Scientist: The target is holo-[acyl-carrier-protein] synthase from Chlamydia felis.

Target sequence: MQMAHIGTDIIEIARIRKAIETHNQRMLNKIFTKKEQEYCLRLTNPYPSFAARFAGKEAVAKALGTGIGKVIGWKDIEILTSPKQPKVHLPPRVYKELGISKVLLSISHSREYATAMAVALV

Starting binder: RKRAAELSPEEREAVIEESAREIEAELSQVPDDKPDPLFVYGFFKELGLDVTIERTAAFVKKLREARGGGPLKGEAVVEQLKEFLRELFEENQ

The predicted pose of the binder on its target:
């Protein structure tokens, strides 16, 4: 039987918007990969998608049991758009070191909040 | 978090010093009383520290109040960051 670990997170979209408006590229480069930035910035309103990815990274890190830190940083977790569900890209070392076979992610947002749930399969 | 607990006291203090100076350098780049706590939270989390956005916001508010509405810059800010970081590191032991 395959073991599963879960993580979840929720964040106000306005918190993400304010941080990005205040710190501009420095905030974007601290949290988000270039691919994530390119995708989100093409949108008319990028902040729900940035917030969903922030919550997604938190949720994934919780599911992996590490949290965000030196083992897995913000940009080590890359969340890419896909027709069915977001794809989570992690460095190969993370799978090997943690014994993780797969990570699944679901994200959603309302007008004010973004939320994410991640499942790590061992 | 678990990574923080693996540091010797000397290693921990060096990380605290380096992190406090990096964060102060970033805070000094924004308009006076406007630094956003979520940006600071991003740095704290990457150290492996178990901190909430709300606790980080309270700390940033304390920094703003001590600065009196001007830029978060200088050795006093570095020392306040170091004190907060020491507290967080101790809690992760």
């Amino acid at each position: 039987m395959q073991m599963a670990h879960i993580g979840t997170d929720i964040i106000e979209i306005a918190r993400i918007r304010k941080a990005i408006e205040t710190h501009n590229q420095r905030m974007l480069n601290k949290i988000f990969t270039k691919k994530e930035q390119e995708y989100c910035l093409r949108l008319t309103n990028p902040y729900p998608s940035f917030a969903a990815r922030f919550a997604g990274k938190e949720a994934v890190a919780k599911a992996l049991g590490t949290g965000i830190g030196k083992v897995i940083g913000w940009k080590d977790i890359e969340i890419l758009t896909s027709p069915k569900q977001p794809k989570v890209h992690l460095p190969p070392r993370v799978y090997k070191e943690l014994g993780i076979s797969k990570v699944l992610l679901s994200i959603s947002h309302s007008r004010e909040y973004a939320t994410a749930m991640a499942v790590a399969l061992v | 978090r678990k990574r923080a607990a693996e540091l010797s006291p000397e290693e921990r203090e060096a990380v605290i010093e380096e992190s406090a100076r990096e964060i102060e350098a970033e805070l000094s780049q924004v308009p006076d009383d406007k630094p956003d706590p979520l940006f600071v939270y991003g740095f704290f989390k990457e150290l492996g520290l178990d901190v909430t956005i709300e606790r980080t916001a309270a700390f940033v508010k304390k920094l703003r109040e001590a600065r009196g509405g001007g830029p978060l810059k200088g050795e006093a800010v570095v020392e306040q960051l170091k004190e907060f970081l020491r507290e967080l590191f101790e809690e992760n032991q």

Colleague: Every structure and binding outcome here is computed rather than measured.

Scientist: In the binder's second helix, G42 makes a backbone hydrogen bond to the target's W74. Is G42A predicted to weaken binding?

Colleague: No, it is predicted to strengthen it. A42 keeps the hydrogen bond and also rests against W74. The added methyl probably fills a small gap beside the ring, and alanine generally stabilizes a helix better than glycine. This variant becomes the best design so far.

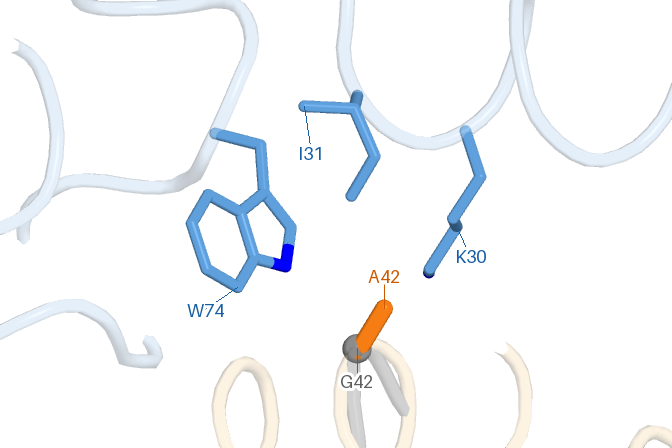
G42A is shown with target K30, I31 and W74, with the old side chain gray, the new one orange and the target's residues blue. Here and below, any dashes link polar atoms that lie close in one sampled model; the text counts only contacts that most of the models share.

Scientist: Next come F39D and I53M together. F39, in the second helix, lies against target H23, R26 and M27, while I53, in the third, grazes target I11 and R15. Would one expect poorer binding than with the best design so far?

Colleague: Yes, weaker binding is predicted, so both changes are dropped. D39 still touches M27 and forms a salt bridge with target K30, but loses H23 and R26. M53 leans on R15, and binder E46 loses its own bridge to K30. A charge pair may be poor compensation for a broad aromatic surface, though the two changes can't be separated.

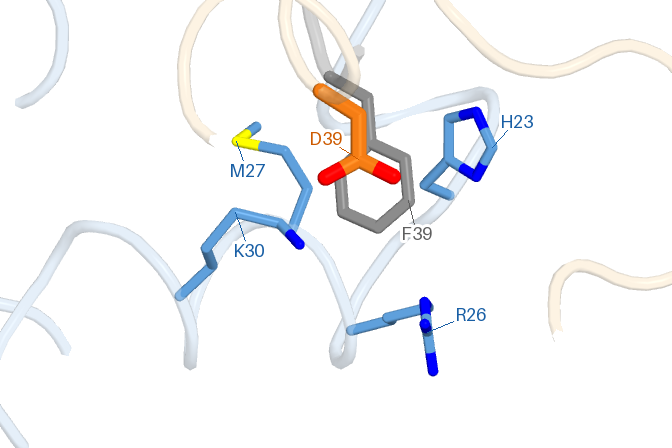
F39D is shown with target H23, R26, M27 and K30.

Scientist: Binder E46, in the second helix, forms a salt bridge with target K30, touches G73 and W74, and hydrogen-bonds to the backbones of K70 and W74. In which direction does E46D push predicted binding?

Colleague: Nowhere; the prediction stays about level, and E46 remains. The shorter aspartate keeps the bridge to K30 but gives up the other contacts, which suggests they are dispensable in this design.

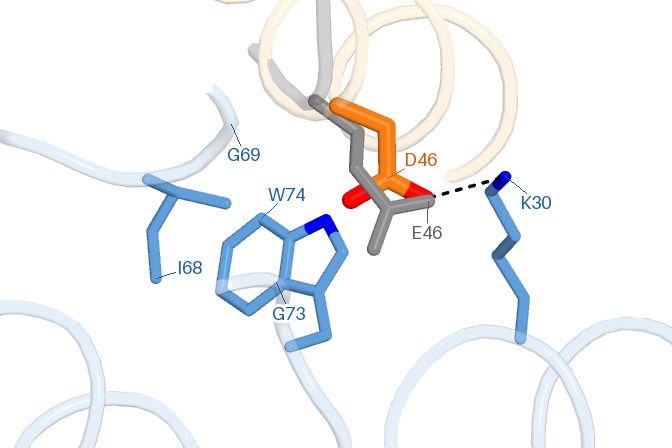
E46D is shown with target K30, I68, G69, G73 and W74.

Scientist: Now R1Q with L38K. The binder's R1 only brushes target V71 and E97, whereas L38, in the second helix, nestles among target I16, A19, M27 and F54. Are these predicted to make a weaker binder?

Colleague: Yes, the predicted binding is far weaker, and neither is kept. Q1 settles against target K70 and V71. K38 still touches I16 and A19 but loses M27 and F54, and its positive charge sits near the target's R15. Putting a charge into a greasy pocket, next to a like charge, is the likelier cause, although this pair doesn't isolate it.

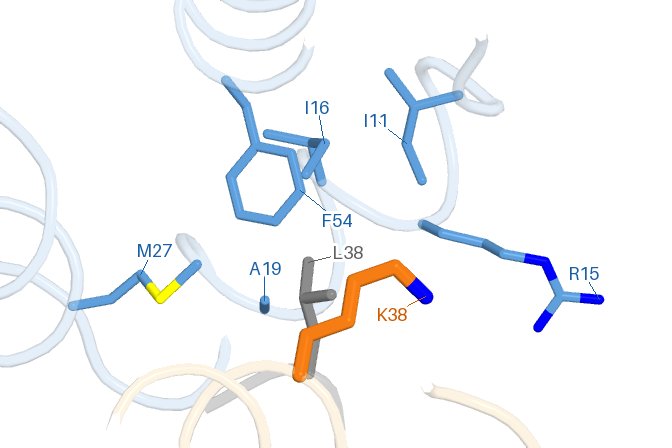
L38K is shown with target I11, R15, I16, A19, M27 and F54.

Scientist: V78, in the binder's fourth helix, has no lasting contact with the target. Would one expect V78T to bind less well?

Colleague: No, comparable binding is expected. Threonine doesn't engage the target either, and its similar shape presumably disturbs little. Binder F39 picks up a contact with target K30, to no evident benefit. V78 stays.

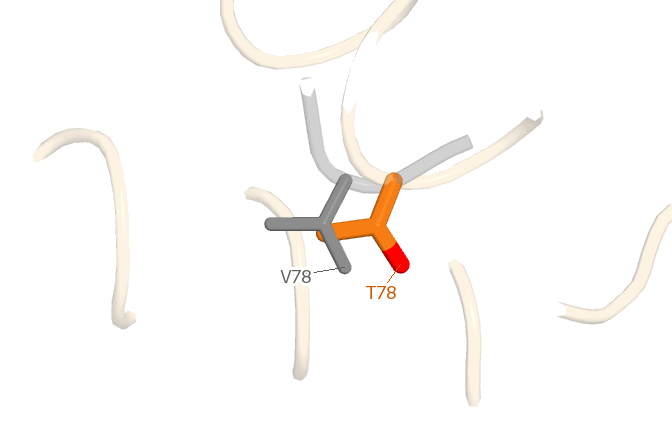
V78T is shown, with no target residue near enough to draw.

Scientist: Back to binder L38, among target I16, A19, M27 and F54. Which way does L38W move the prediction?

Colleague: Sharply downward, so leucine stays. W38 keeps F54 but lies against target I11 and R15, losing I16, A19 and M27. The ring seems too bulky to sit where leucine does. With the lysine variant, this suggests the pocket needs the right shape as well as a nonpolar side chain.

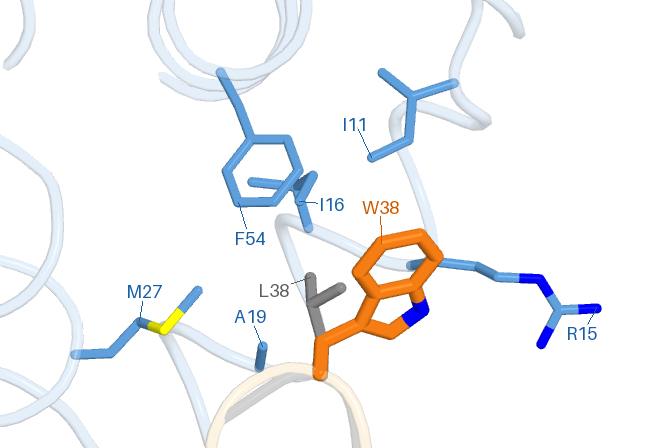
L38W is shown with target I11, R15, I16, A19, M27 and F54.

Scientist: Does R1H, at the binder terminus that skims target V71 and E97, weaken predicted binding?

Colleague: No, the prediction is essentially unchanged, and R1 is retained. H1 only grazes target K70 and V71. Such a loosely placed end probably contributes little with either residue.

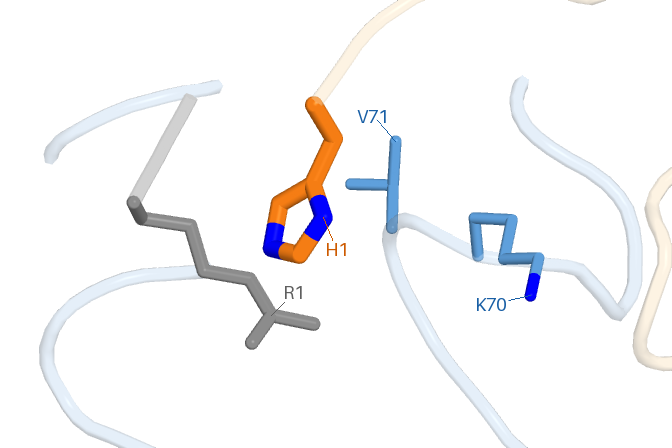
R1H is shown with target K70 and V71, with the old binder laid onto the new pose.

Scientist: Consider K34R with L47Q. K34, in a binder loop, just reaches target T22, and L47, in the second helix, just reaches target K70. Is this variant expected to bind less well?

Colleague: No, similar binding is predicted, and the pair isn't carried forward. R34 and Q47 make the same faint contacts as before, so both seem to lie at the margin of the interface.

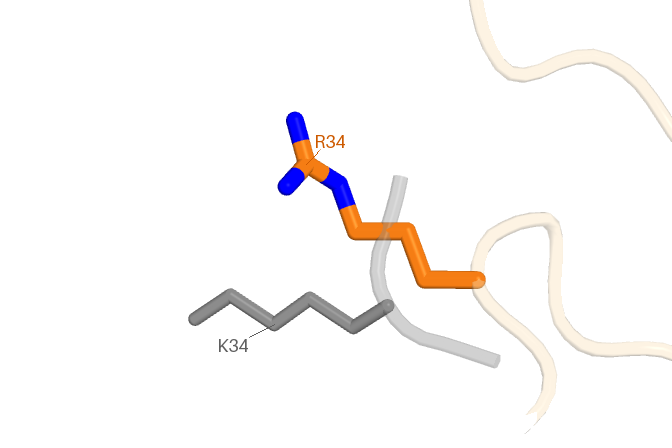
K34R is shown, with no target residue close enough to appear.

Scientist: K45, in the binder's second helix, lies against target I68 and W74. Where does K45A send predicted binding?

Colleague: It stays roughly put, and K45 remains. Alanine still touches I68 and W74, and binder F39 gains a contact with target K30. In this design, the part of the residue nearest the backbone may be enough.

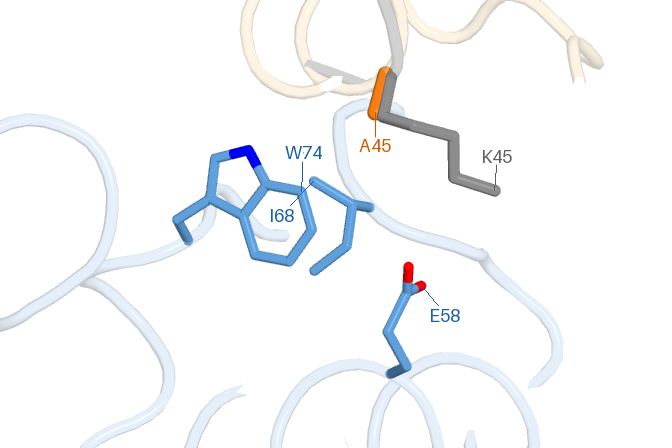
K45A is shown with target E58, I68 and W74.

Scientist: Next are E46Q and F84Q. Binder E46 has that salt bridge to target K30 and the contacts with K70, G73 and W74, while F84, in the fourth helix, has no steady target contact. Is the modelled result a weaker binder?

Colleague: No, it is predicted to be a stronger one, and with G42A these changes form the new best design so far. Q46 only brushes target K30, G69, K70 and W74, and Q84 stays off the target. K30 now pairs with binder E26 and lies against binder F39. Removing the charge at 46 may free K30 for that arrangement, but F84Q could act through the binder's fold, so neither change gets the credit alone.

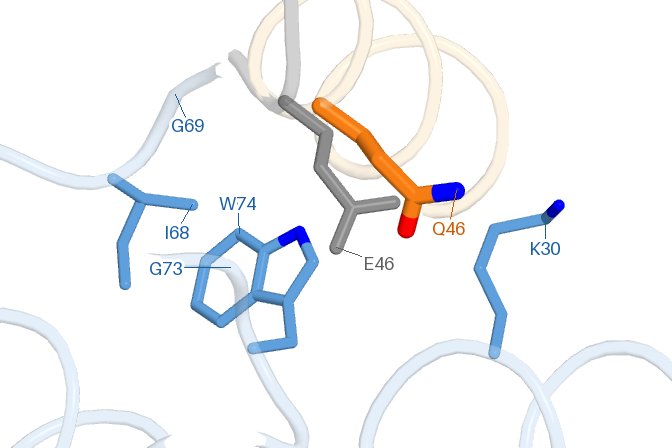
E46Q is shown with target K30, I68, G69, G73 and W74.

Scientist: K45A comes up again on this new background, where K45 still rests on target I68 and W74. Would one expect it to bind less well than the best design so far?

Colleague: Yes, much weaker binding is predicted, so it is dropped. A45 keeps both contacts, and binder D36 and I53 gain contacts with target K18 and R15, respectively, but the bridge from binder E26 to target K30 disappears. Perhaps lysine matters more once its neighbor at 46 no longer grips the W74 region. Whatever the cause, a change tolerated in one design can be costly in the next.

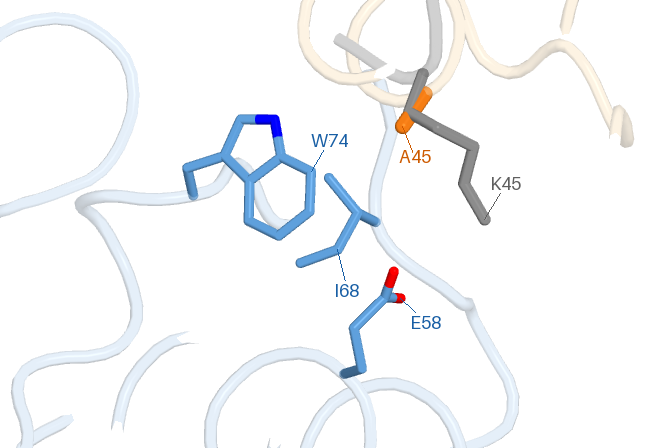
K45A is shown in this background with target E58, I68 and W74.

Scientist: Binder F39 now covers target H23, R26, M27 and K30. In which direction does F39M push the prediction?

Colleague: Downward, and F39 stays. Methionine touches the same residues, but the surroundings shift. Binder E26 leaves K30 for H23, binder Q29 loses its hydrogen bond to R26, and binder V30 comes off H23. A flat, rigid ring may organize this patch better than a flexible chain, which would also fit the aspartate variant.

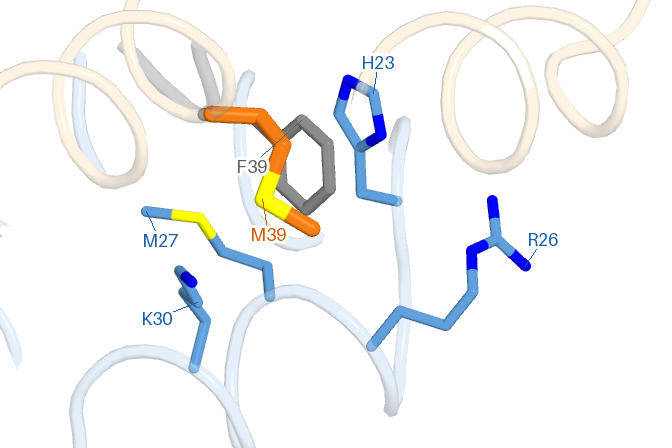
F39M is shown with target H23, R26, M27 and K30.

Scientist: Does K45H, replacing the binder lysine that lies on target I68 and W74, weaken computed binding?

Colleague: Yes, greatly, and it isn't kept. H45 touches both residues, while target K30 trades its salt bridge with binder E26 for a hydrogen bond with binder Q46. As with alanine on this background, the local contacts don't explain the loss. Lysine's length or charge may matter, possibly because target E58 is nearby.

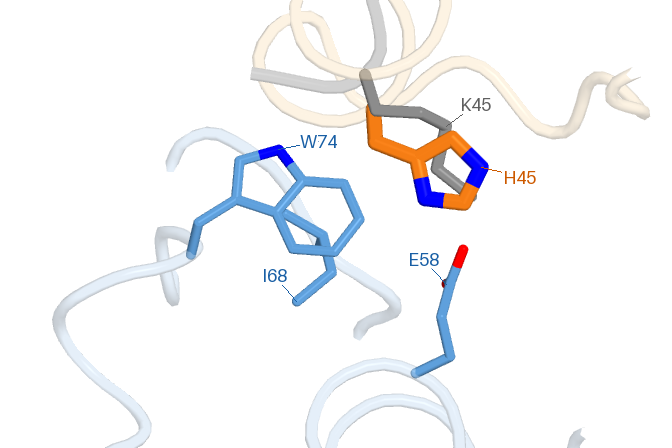
K45H is shown with target E58, I68 and W74.

Scientist: The binder's loop residue K34 lightly touches target T22 and H23. Is the K34T variant expected to bind less well?

Colleague: No, comparable binding is predicted, and K34 is retained. T34 has no lasting target contact, which suggests those light touches add little.

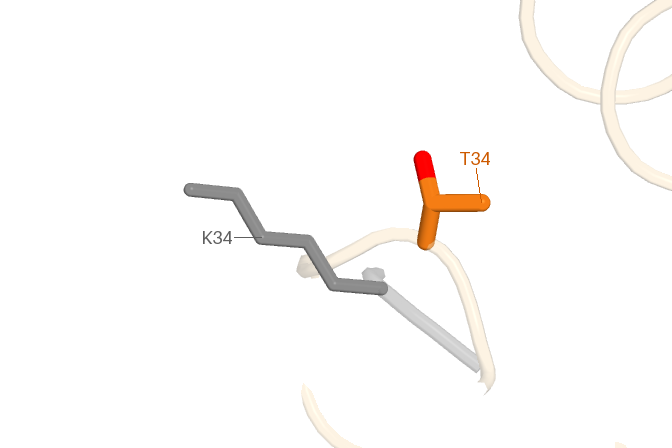
K34T is shown, with no target residue within drawing range.

Scientist: Its neighbor P35 only grazes target H23. Which way does P35R move predicted binding?

Colleague: Steeply downward, so proline stays. R35 merely brushes target K18, but binder Q29 loses its hold on target R26, and binder E26 loses its bridge to target K30. Proline may fix the loop's shape and so position its neighbors. Arginine also brings positive charge toward an already basic surface.

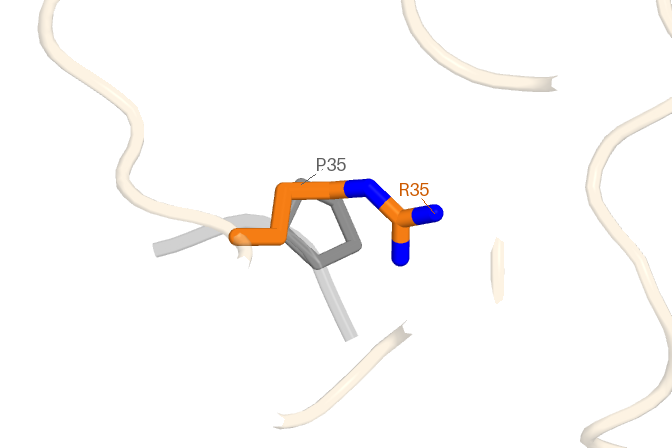
P35R is shown with the old binder laid onto the new pose and no target residue near enough to draw.

Scientist: In the same loop, D36 rests on target A19 and T22 and makes a backbone hydrogen bond to H23. Is D36N predicted to give a weaker binder?

Colleague: Yes, it is predicted to be far weaker, and it is dropped. N36 keeps A19 and the hydrogen bond but loses T22. Binder E26 again parts from target K30, and binder Q29 loses its hydrogen bond to target R26. Asparagine is nearly the same size, so the lost charge is the likely cause. It may complement target R15 and K18, or steady the start of the binder's second helix.

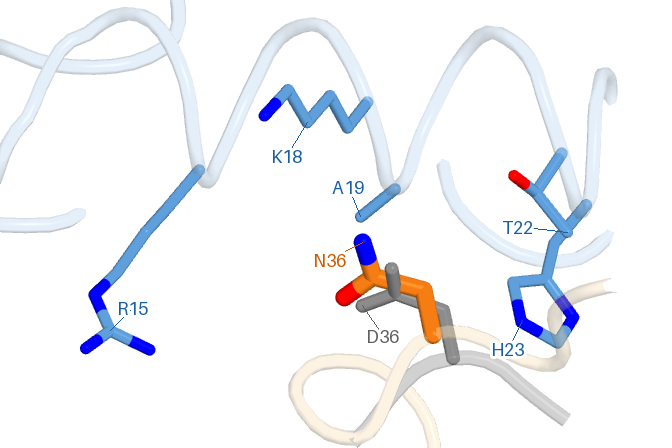
D36N is shown with target R15, K18, A19, T22 and H23.

Scientist: And D36M, at that same position beside target A19, T22 and H23? Would one expect it to bind less well?

Colleague: Yes, much weaker binding is predicted, so D36 stays. M36 keeps the hydrogen bond and spreads over target K18, A19, T22 and H23, and binder I53 gains a contact with target R15. That extra surface apparently can't replace the carboxylate, which both variants at 36 lack.

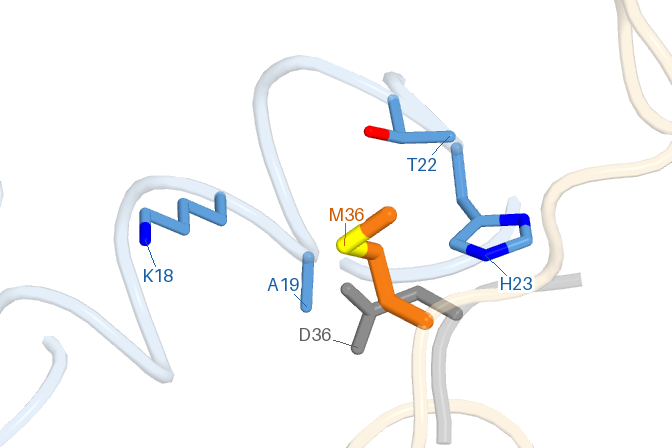
D36M is shown with target K18, A19, T22 and H23.

Scientist: Which design is best overall?

Colleague: The one with G42A, E46Q and F84Q. It is predicted to bind far better than the starting design, and its modelled interface is confident.

Final binder: RKRAAELSPEEREAVIEESAREIEAELSQVPDDKPDPLFVYAFFKQLGLDVTIERTAAFVKKLREARGGGPLKGEAVVEQLKEQLRELFEENQ

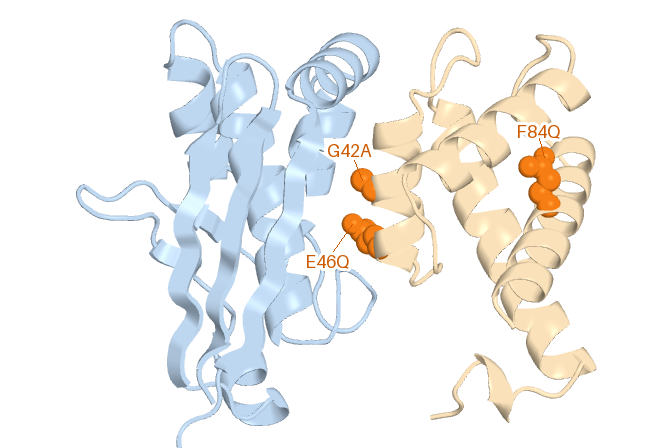
The final complex is shown with the target pale blue, the binder pale orange and the side chains that differ from the start as orange spheres.

Scientist: What does this target want from a binder?

Colleague: The predictions favor a helix of well-fitted nonpolar side chains: leucine at 38 in the target's I16, A19, M27 and F54 pocket, phenylalanine at 39 across H23, R26, M27 and K30, and alanine at 42 against I31 and W74. They favor proline at 35 and aspartate at 36 in the preceding loop. They also favor glutamine at 46 and 84, assessed only as a pair, and on that background lysine at 45.

Other binder residues contribute contacts but were never varied. Y41 lies on target F54 and W74 and hydrogen-bonds to E58, F43 touches K30, Q29 holds R26, and V30 rests on H23. Acidic side chains meet the target's basic ones, with binder E26 bridging R26 and K30, and binder E54 bridging R15.

Binder positions 1, 34, 47 and 78 appear tolerant of the changes tried. The predictions argue against bulk or positive charge at 38, losing the ring at 39, replacing the proline at 35, neutralizing 36, and swapping out lysine 45 once both glutamines are in place.